# A helical minibinder on tail completion protein gp17

The starting design was a 63-residue minibinder that laid its first and third helices against the target, tail completion protein gp17 from Methanobrevibacter sp. All structures here were computed, and every outcome is a predicted shift in binding rather than a measurement.

Target sequence: MVNAKKIYSQLLSNARILEIIPEENIFNSYPSLISQFPCIIFLDENQNDIEYADNKSLATRCSVSIHVFSKKIDGYPTTSEIALVVTEVMNNDFWNCSSNGEVSDPQQDVEHRVLNFNKSILY

Starting binder: MSEEEKESEARLRRLAKFVNLTDEEIEGLVEILEEMFREGNSGYKVMKEMVVRIEEIRARKAQ

The two are predicted to dock like this:
Amino acid sequence: MVNAKKIYSQLLSNARILEIIPEENIFNSYPSLISQFPCIIFLDENQNDIEYADNKSLATRCSVSIHVFSKKIDGYPTTSEIALVVTEVMNNDFWNCSSNGEVSDPQQDVEHRVLNFNKSILY
Amino acid sequence: MSEEEKESEARLRRLAKFVNLTDEEIEGLVEILEEMFREGNSGYKVMKEMVVRIEEIRARKAQ
Repeated sequence: MVNAKKIYSQLLSNARILEIIPEENIFNSYPSLISQFPCIIFLDENQNDIEYADNKSLATRCSVSIHVFSKKIDGYPTTSEIALVVTEVMNNDFWNCSSNGEVSDPQQDVEHRVLNFNKSILY
Repeated sequence: MSEEEKESEARLRRLAKFVNLTDEEIEGLVEILEEMFREGNSGYKVMKEMVVRIEEIRARKAQ
């Protein structure tokens, strides 16, 4: 929960991301239909792994997935371009990229890439 | 220069500046971009190659 909102808020405040992705195409949950391109979907994978602040927690590891969609058509940004910008934004907030890969999708002209990030939080 | 090439060059320059490439590195990439367009490559293919080359440059600098 906390990590998803923080990532979404930081992405919306970054001028480079808003130059590439319309603000309305940035989601913090999967829509039932992906019909606007390019777009970004932010998913928290390990919200339940965050220890409660009960004075005993020393560190926790947070993980997020960022899905990037675009079109394989001239005039659309490549997912590689979008991923480079997203990774810089995430690195500036001390998230480490653990994977970055294009996902094969038989949908015509759609490019799909998944980025995974993690961050260790010390109390 | 086509509109596609102009747009691609502008995108390359903004991207390269965002990740702190030097002016020399950027102009080197632009030369490659121009050659790729002369060879008939689409803007899609050109920009995928430019990102690969940016990542290579950054990897060398991190060593």

Binder L15, F18, V19, M47, V51 and I54 covered a helical patch running from target S80 to E88, with F18 also reaching target R16. Binder Y44 and E4 met the target loop around D74. Salt bridges joined binder R11, K48 and R58 to target E81, E102 and E88, respectively. Each round began from the best design so far, called the baseline, and was compared with it.

## Helices 1 and 3 on the target surface

In round 1, V to E at position 19 was expected to weaken binding greatly. The valine had rested on target L84 and E88, and the variant found no reliable placement. A glutamate there probably set a charge against the leucine while repelling E88.

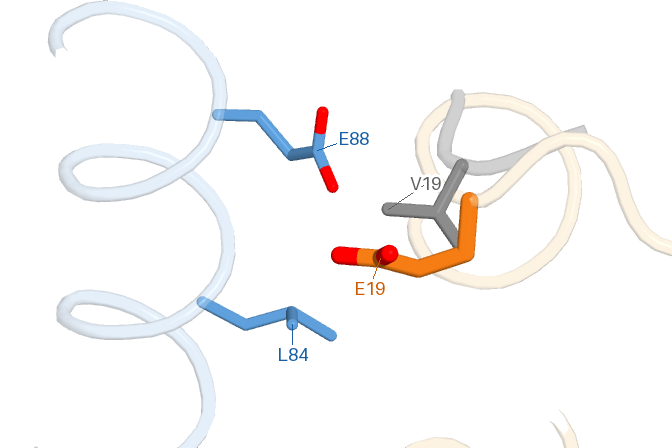
V to E at position 19, overlaid on the earlier pose near target L84 and E88, with the old side chain gray, the new one orange and target residues blue. In every panel, a dashed line is a polar contact in that particular model; only those that persist from model to model count as bonds in the text.

Round 2 combined E to Y at position 7, V to I at 52 and R to L at 58, which made predicted binding about the same. Y7 gained contact with target G75, position 52 stayed clear of the target, and L58 only grazed target L84 where arginine had paired with E88. Gains and losses may have cancelled, and the baseline was kept.

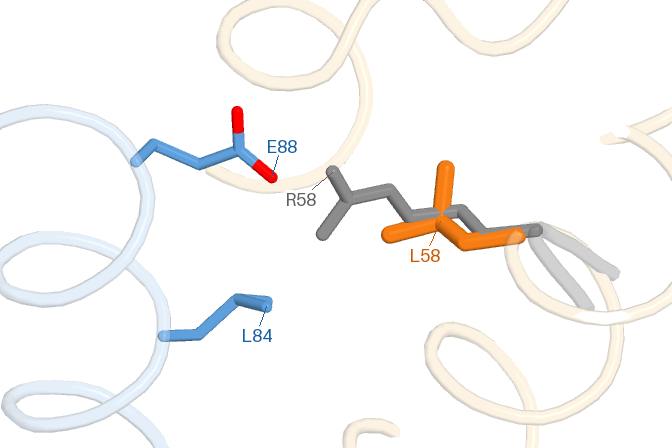
R to L at position 58, with target L84 and E88.

In round 3, modeling suggested that Y to F at position 44, M to F at 47 and V to I at 51 greatly loosened binding. No dependable complex emerged. Phenylalanine lacks the hydroxyl that likely supplied Y44's hydrogen bond to target E111, while the other replacements added bulk over target E81. Any of them could have been responsible.

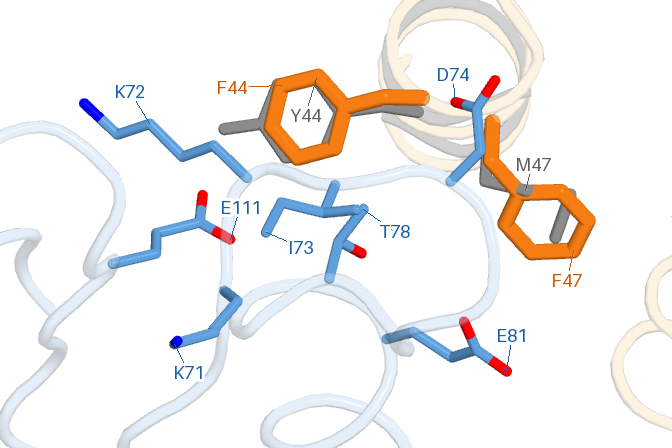
Y to F at position 44 and M to F at 47, with target residues including K72, D74, E81 and E111.

## Helix 2 and the patch around target L84

In round 4, V to A at position 30 was expected to improve binding, and it entered the baseline. Neither residue made steady contact with the target from this site in helix 2, although a backbone hydrogen bond appeared between binder R14 and target R16. The smaller side chain may have let the helices settle differently, but the contacts do not establish that.

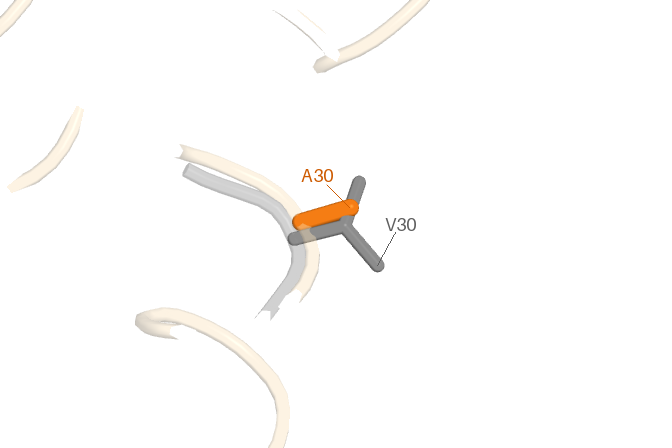
V to A at position 30, with no target residue near enough to draw.

In round 5, I to W at position 54 made predicted binding much weaker. Isoleucine had lain against target L84, a natural pairing of aliphatic side chains. Tryptophan left the pose uncertain, perhaps because its broad, rigid ring did not fit.

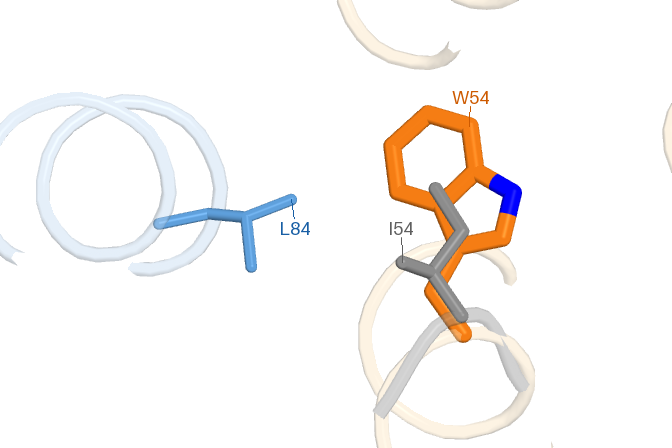
I to W at position 54, with target L84.

Modeling in round 6 suggested that V to N at position 51 loosened binding sharply. Valine had touched target S80, E81 and L84, whereas asparagine gave no convincing complex. Burying an amide without suitable hydrogen-bond partners is costly, which may explain the loss.

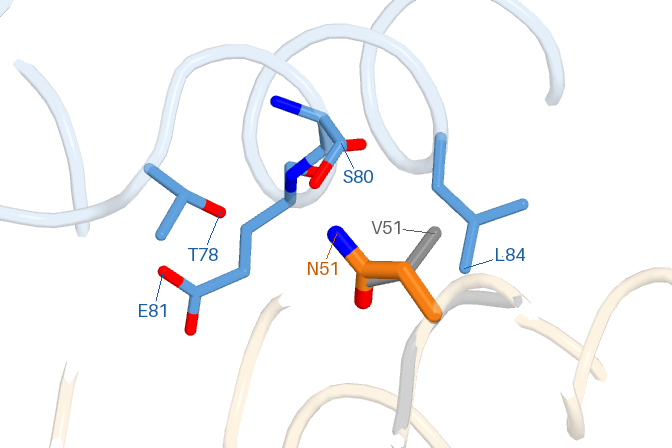
V to N at position 51, overlaid on the earlier pose near target S80, E81 and L84.

In round 7, R to N at position 14, F to Y at 18 and V to F at 51 were together expected to weaken binding greatly. R14 had contacted target R16 despite their shared charge, and F18 had covered target R16, V85 and E88. With no trustworthy pose, a buried hydroxyl at 18 or crowding at 51 remained only possible causes.

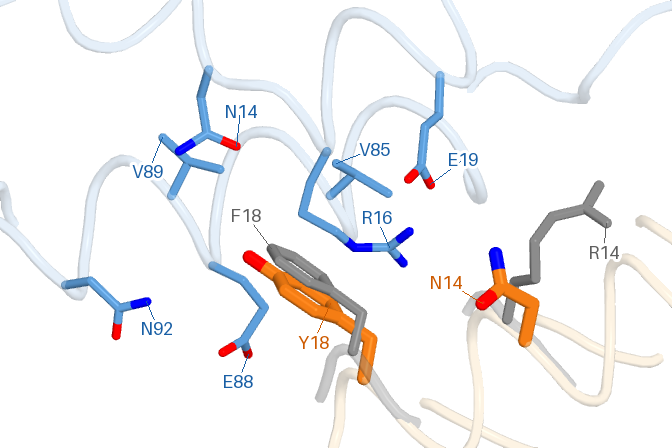
F to Y at position 18 and R to N at 14, with target residues including R16, E19, V85 and E88.

## The loop around target D74

In round 8, Y to E at position 44 made predicted binding far weaker, and the binder lost its well-defined placement. Tyrosine had nestled against target K72, T78 and E111, with a backbone hydrogen bond to D74. Glutamate removed the ring's broad surface and probably brought an unwelcome charge near target D74 and E111.

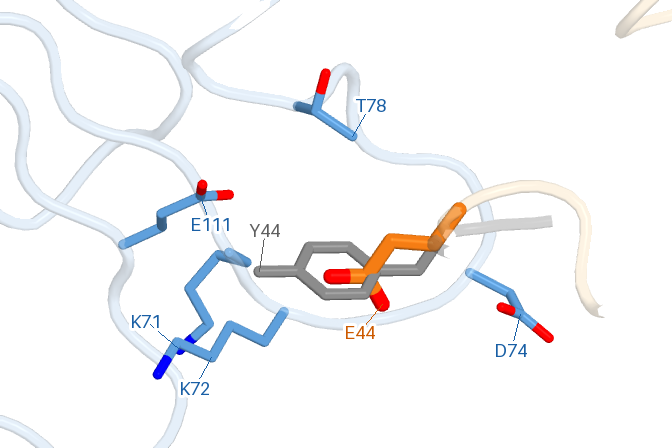
Y to E at position 44, with target residues including K72, D74, T78 and E111.

The modeled complex in round 9 suggested that E to I at position 4 tightened binding, so this became the baseline. Glutamate had pressed against the similarly charged target D74. Isoleucine kept the contact without the charge, and relief of that repulsion plausibly outweighed the accompanying loss of contact between binder I54 and target L84.

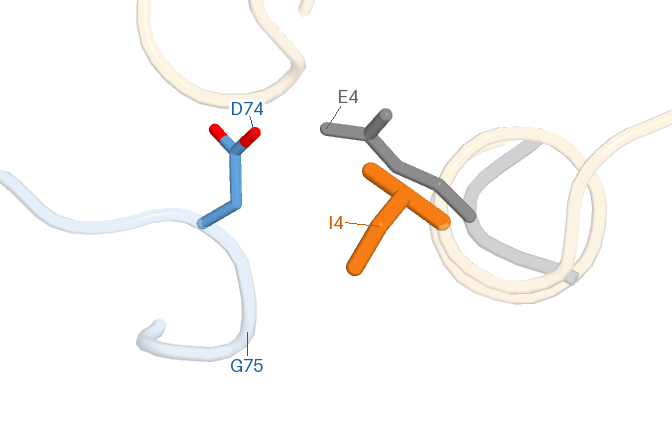
E to I at position 4, with target D74 and G75.

## The edge at target R16, E19 and E88

In round 10, R to Y at position 14, M to W at 47 and R to S at 58 were expected to weaken binding severely. R14 had by then only brushed target E19, while M47 lay on target E81 and R58 paired with E88. No reliable pose remained, and crowding by tryptophan was one possible reason.

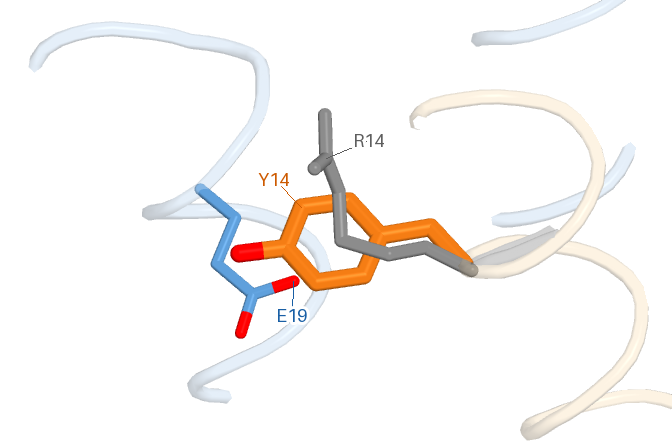
R to Y at position 14, overlaid on the earlier pose near target E19.

In round 11, F to L at position 18 made predicted binding weaker. Leucine still touched target R16 but lost the ring's contacts with V85 and E88. In this setting, the smaller side chain apparently could not span the patch.

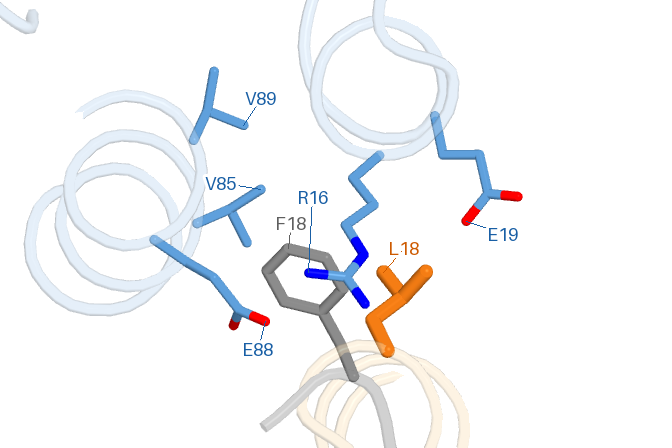
F to L at position 18, with target residues including R16, V85 and E88.

In round 12, the modeled complex suggested that R to F at position 14, F to L at 18 and R to M at 58 tightened binding, and all were carried forward. F14 lay against target R16 and E19, where arginine had barely reached E19. This time L18 retained target R16, V85 and E88, while M58 gave up the E88 salt bridge and just skimmed L84.

An aromatic ring can lie along an arginine without charge repulsion, so F14 may have helped seat L18. That was not tested separately, but the contrast with round 11 showed how a replacement can depend on its companions.

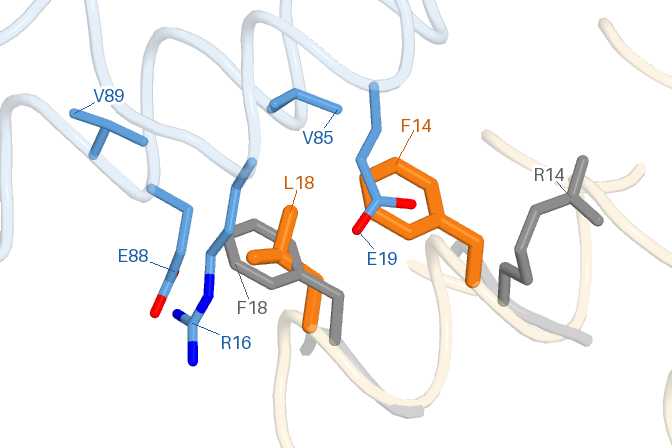
F to L at position 18 and R to F at 14, with target residues including R16, E19, V85 and E88.

## Helix 3 and its neighbors around target E81

In round 13, V to Q at position 51 was expected to weaken binding greatly. Valine's fit against target S80 and E81 gave way to an uncertain pose. As with asparagine, the site seemed ill suited to a larger, polar side chain.

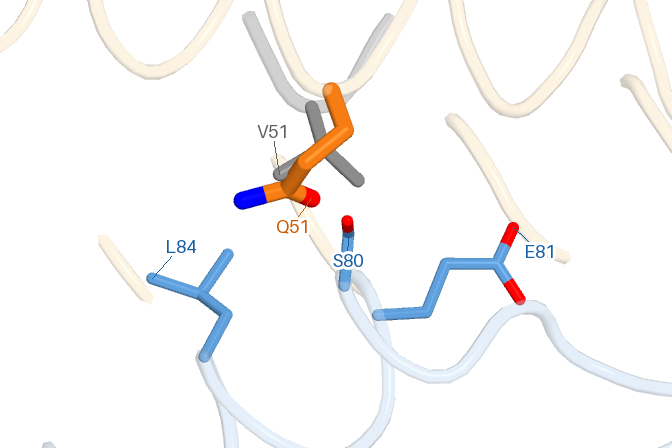
V to Q at position 51, with target S80, E81 and L84.

In round 14, F to L at position 14, S to Q at 42 and K to N at 48 made predicted binding much weaker, with no credible placement. The set removed the ring on target R16 and E19, enlarged a residue grazing target D74, and took away the lysine that touched target T78 and paired with E102. Their separate effects were unknown.

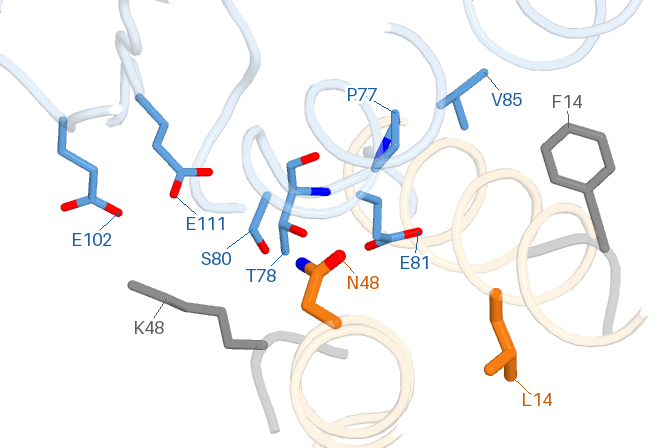
K to N at position 48 and F to L at 14, overlaid on the earlier pose near target residues including T78 and E102.

In round 15, modeling suggested that V to I at position 46 greatly loosened binding. The valine had no steady target contact, so the interface does not explain why the pose became unreliable. The extra carbon may have disturbed the binder's own packing.

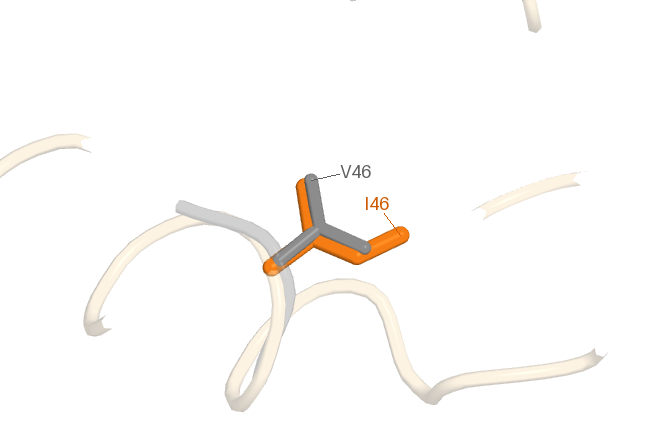
V to I at position 46, overlaid on the earlier pose, with no target residue near enough to draw.

In round 16, V to I at position 19, G to E at 43 and V to I at 51 were expected to weaken binding sharply. Both isoleucines kept the valines' contacts. E43 retained glycine's backbone hydrogen bond to target D74 and added one to the backbone of G75, but it put a negative charge beside D74. Binder I4 lost contact with D74, and binder K48 gained a salt bridge to target E111 while approaching the positive R113. Repulsion may have contributed, as may the bulk at 51.

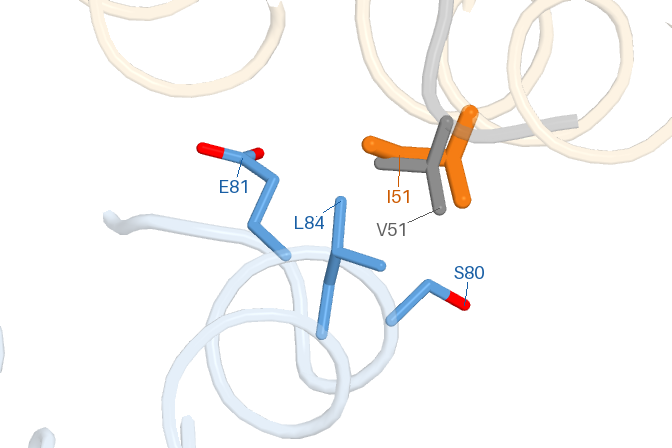
V to I at position 51, with target S80, E81 and L84.

In round 17, L to F at position 15, V to Y at 19 and M to R at 47 made predicted binding far weaker. F15 extended its reach to target V85, and Y19 added contact with E88 and a hydrogen bond to the L84 backbone. R47 formed a salt bridge with target E81 and bonded to the Y76 backbone. These gains did not explain the result, though crowding or the cost of burying polar groups might.

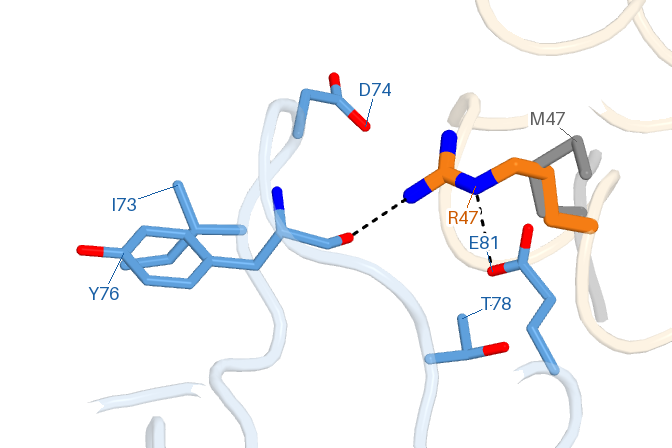
M to R at position 47, with target residues including Y76 and E81.

Modeling in round 18 suggested that I to F at position 4, L to V at 15 and M to L at 47 greatly loosened binding. The original residues had rested on target D74, E81 and L84, and the variant had no dependable pose. All the replacements were nonpolar, so shape was the likelier problem, perhaps a gap left by the shorter V15.

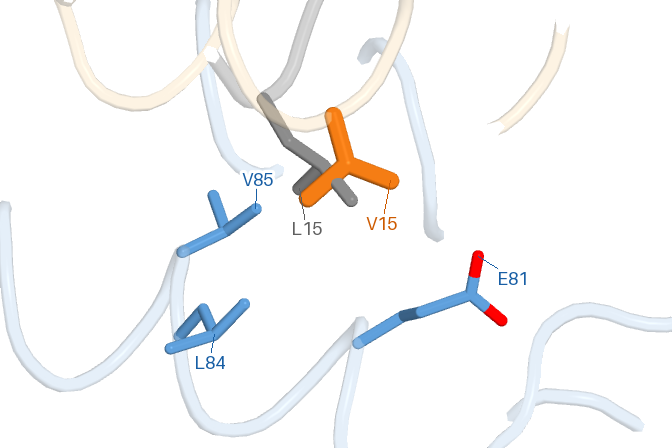
L to V at position 15, with target E81, L84 and V85.

## What the target wants from a binder

The best design came from round 12 and differed from the start in carrying I4, F14, L18, A30 and M58. It had a confidently modeled interface and was predicted to bind far better than the starting design.

Final binder: MSEIEKESEARLRFLAKLVNLTDEEIEGLAEILEEMFREGNSGYKVMKEMVVRIEEIMARKAQ

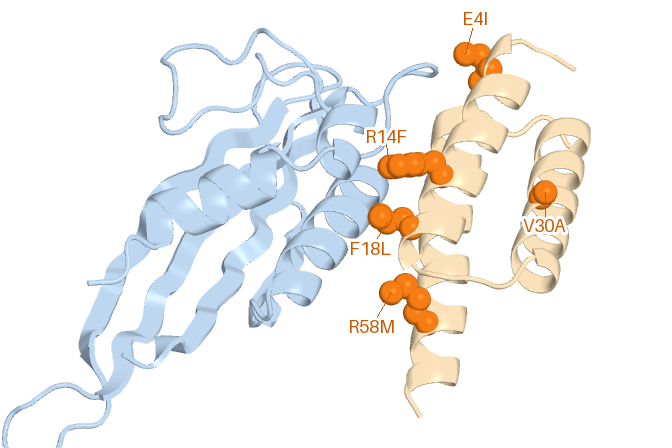
The final complex, with the target pale blue, the binder pale orange and the side chains that differ from the start as orange spheres.

The predictions favored closely fitted nonpolar side chains over target S80 to E88, supplied by binder L15, V19, M47, V51 and I54. Charge at 19, amides at 51 and tryptophan at 54 each fared badly alone. Near target R16, they favored F14 with L18, in a design also carrying M58, while F18 did better when R14 and R58 remained.

At the target's D74 loop, the predictions favored an uncharged residue at binder position 4 and tyrosine at 44, with G43 providing a backbone hydrogen bond. Acidic side chains were best kept away from this loop. The salt bridges from binder R11 and K48 to target E81 and E102 persisted, whereas the one from R58 was dispensable in combination. Away from the interface, the predictions preferred the smaller side chains tried, A30 and V46, and nowhere did extra contacts alone guarantee a gain.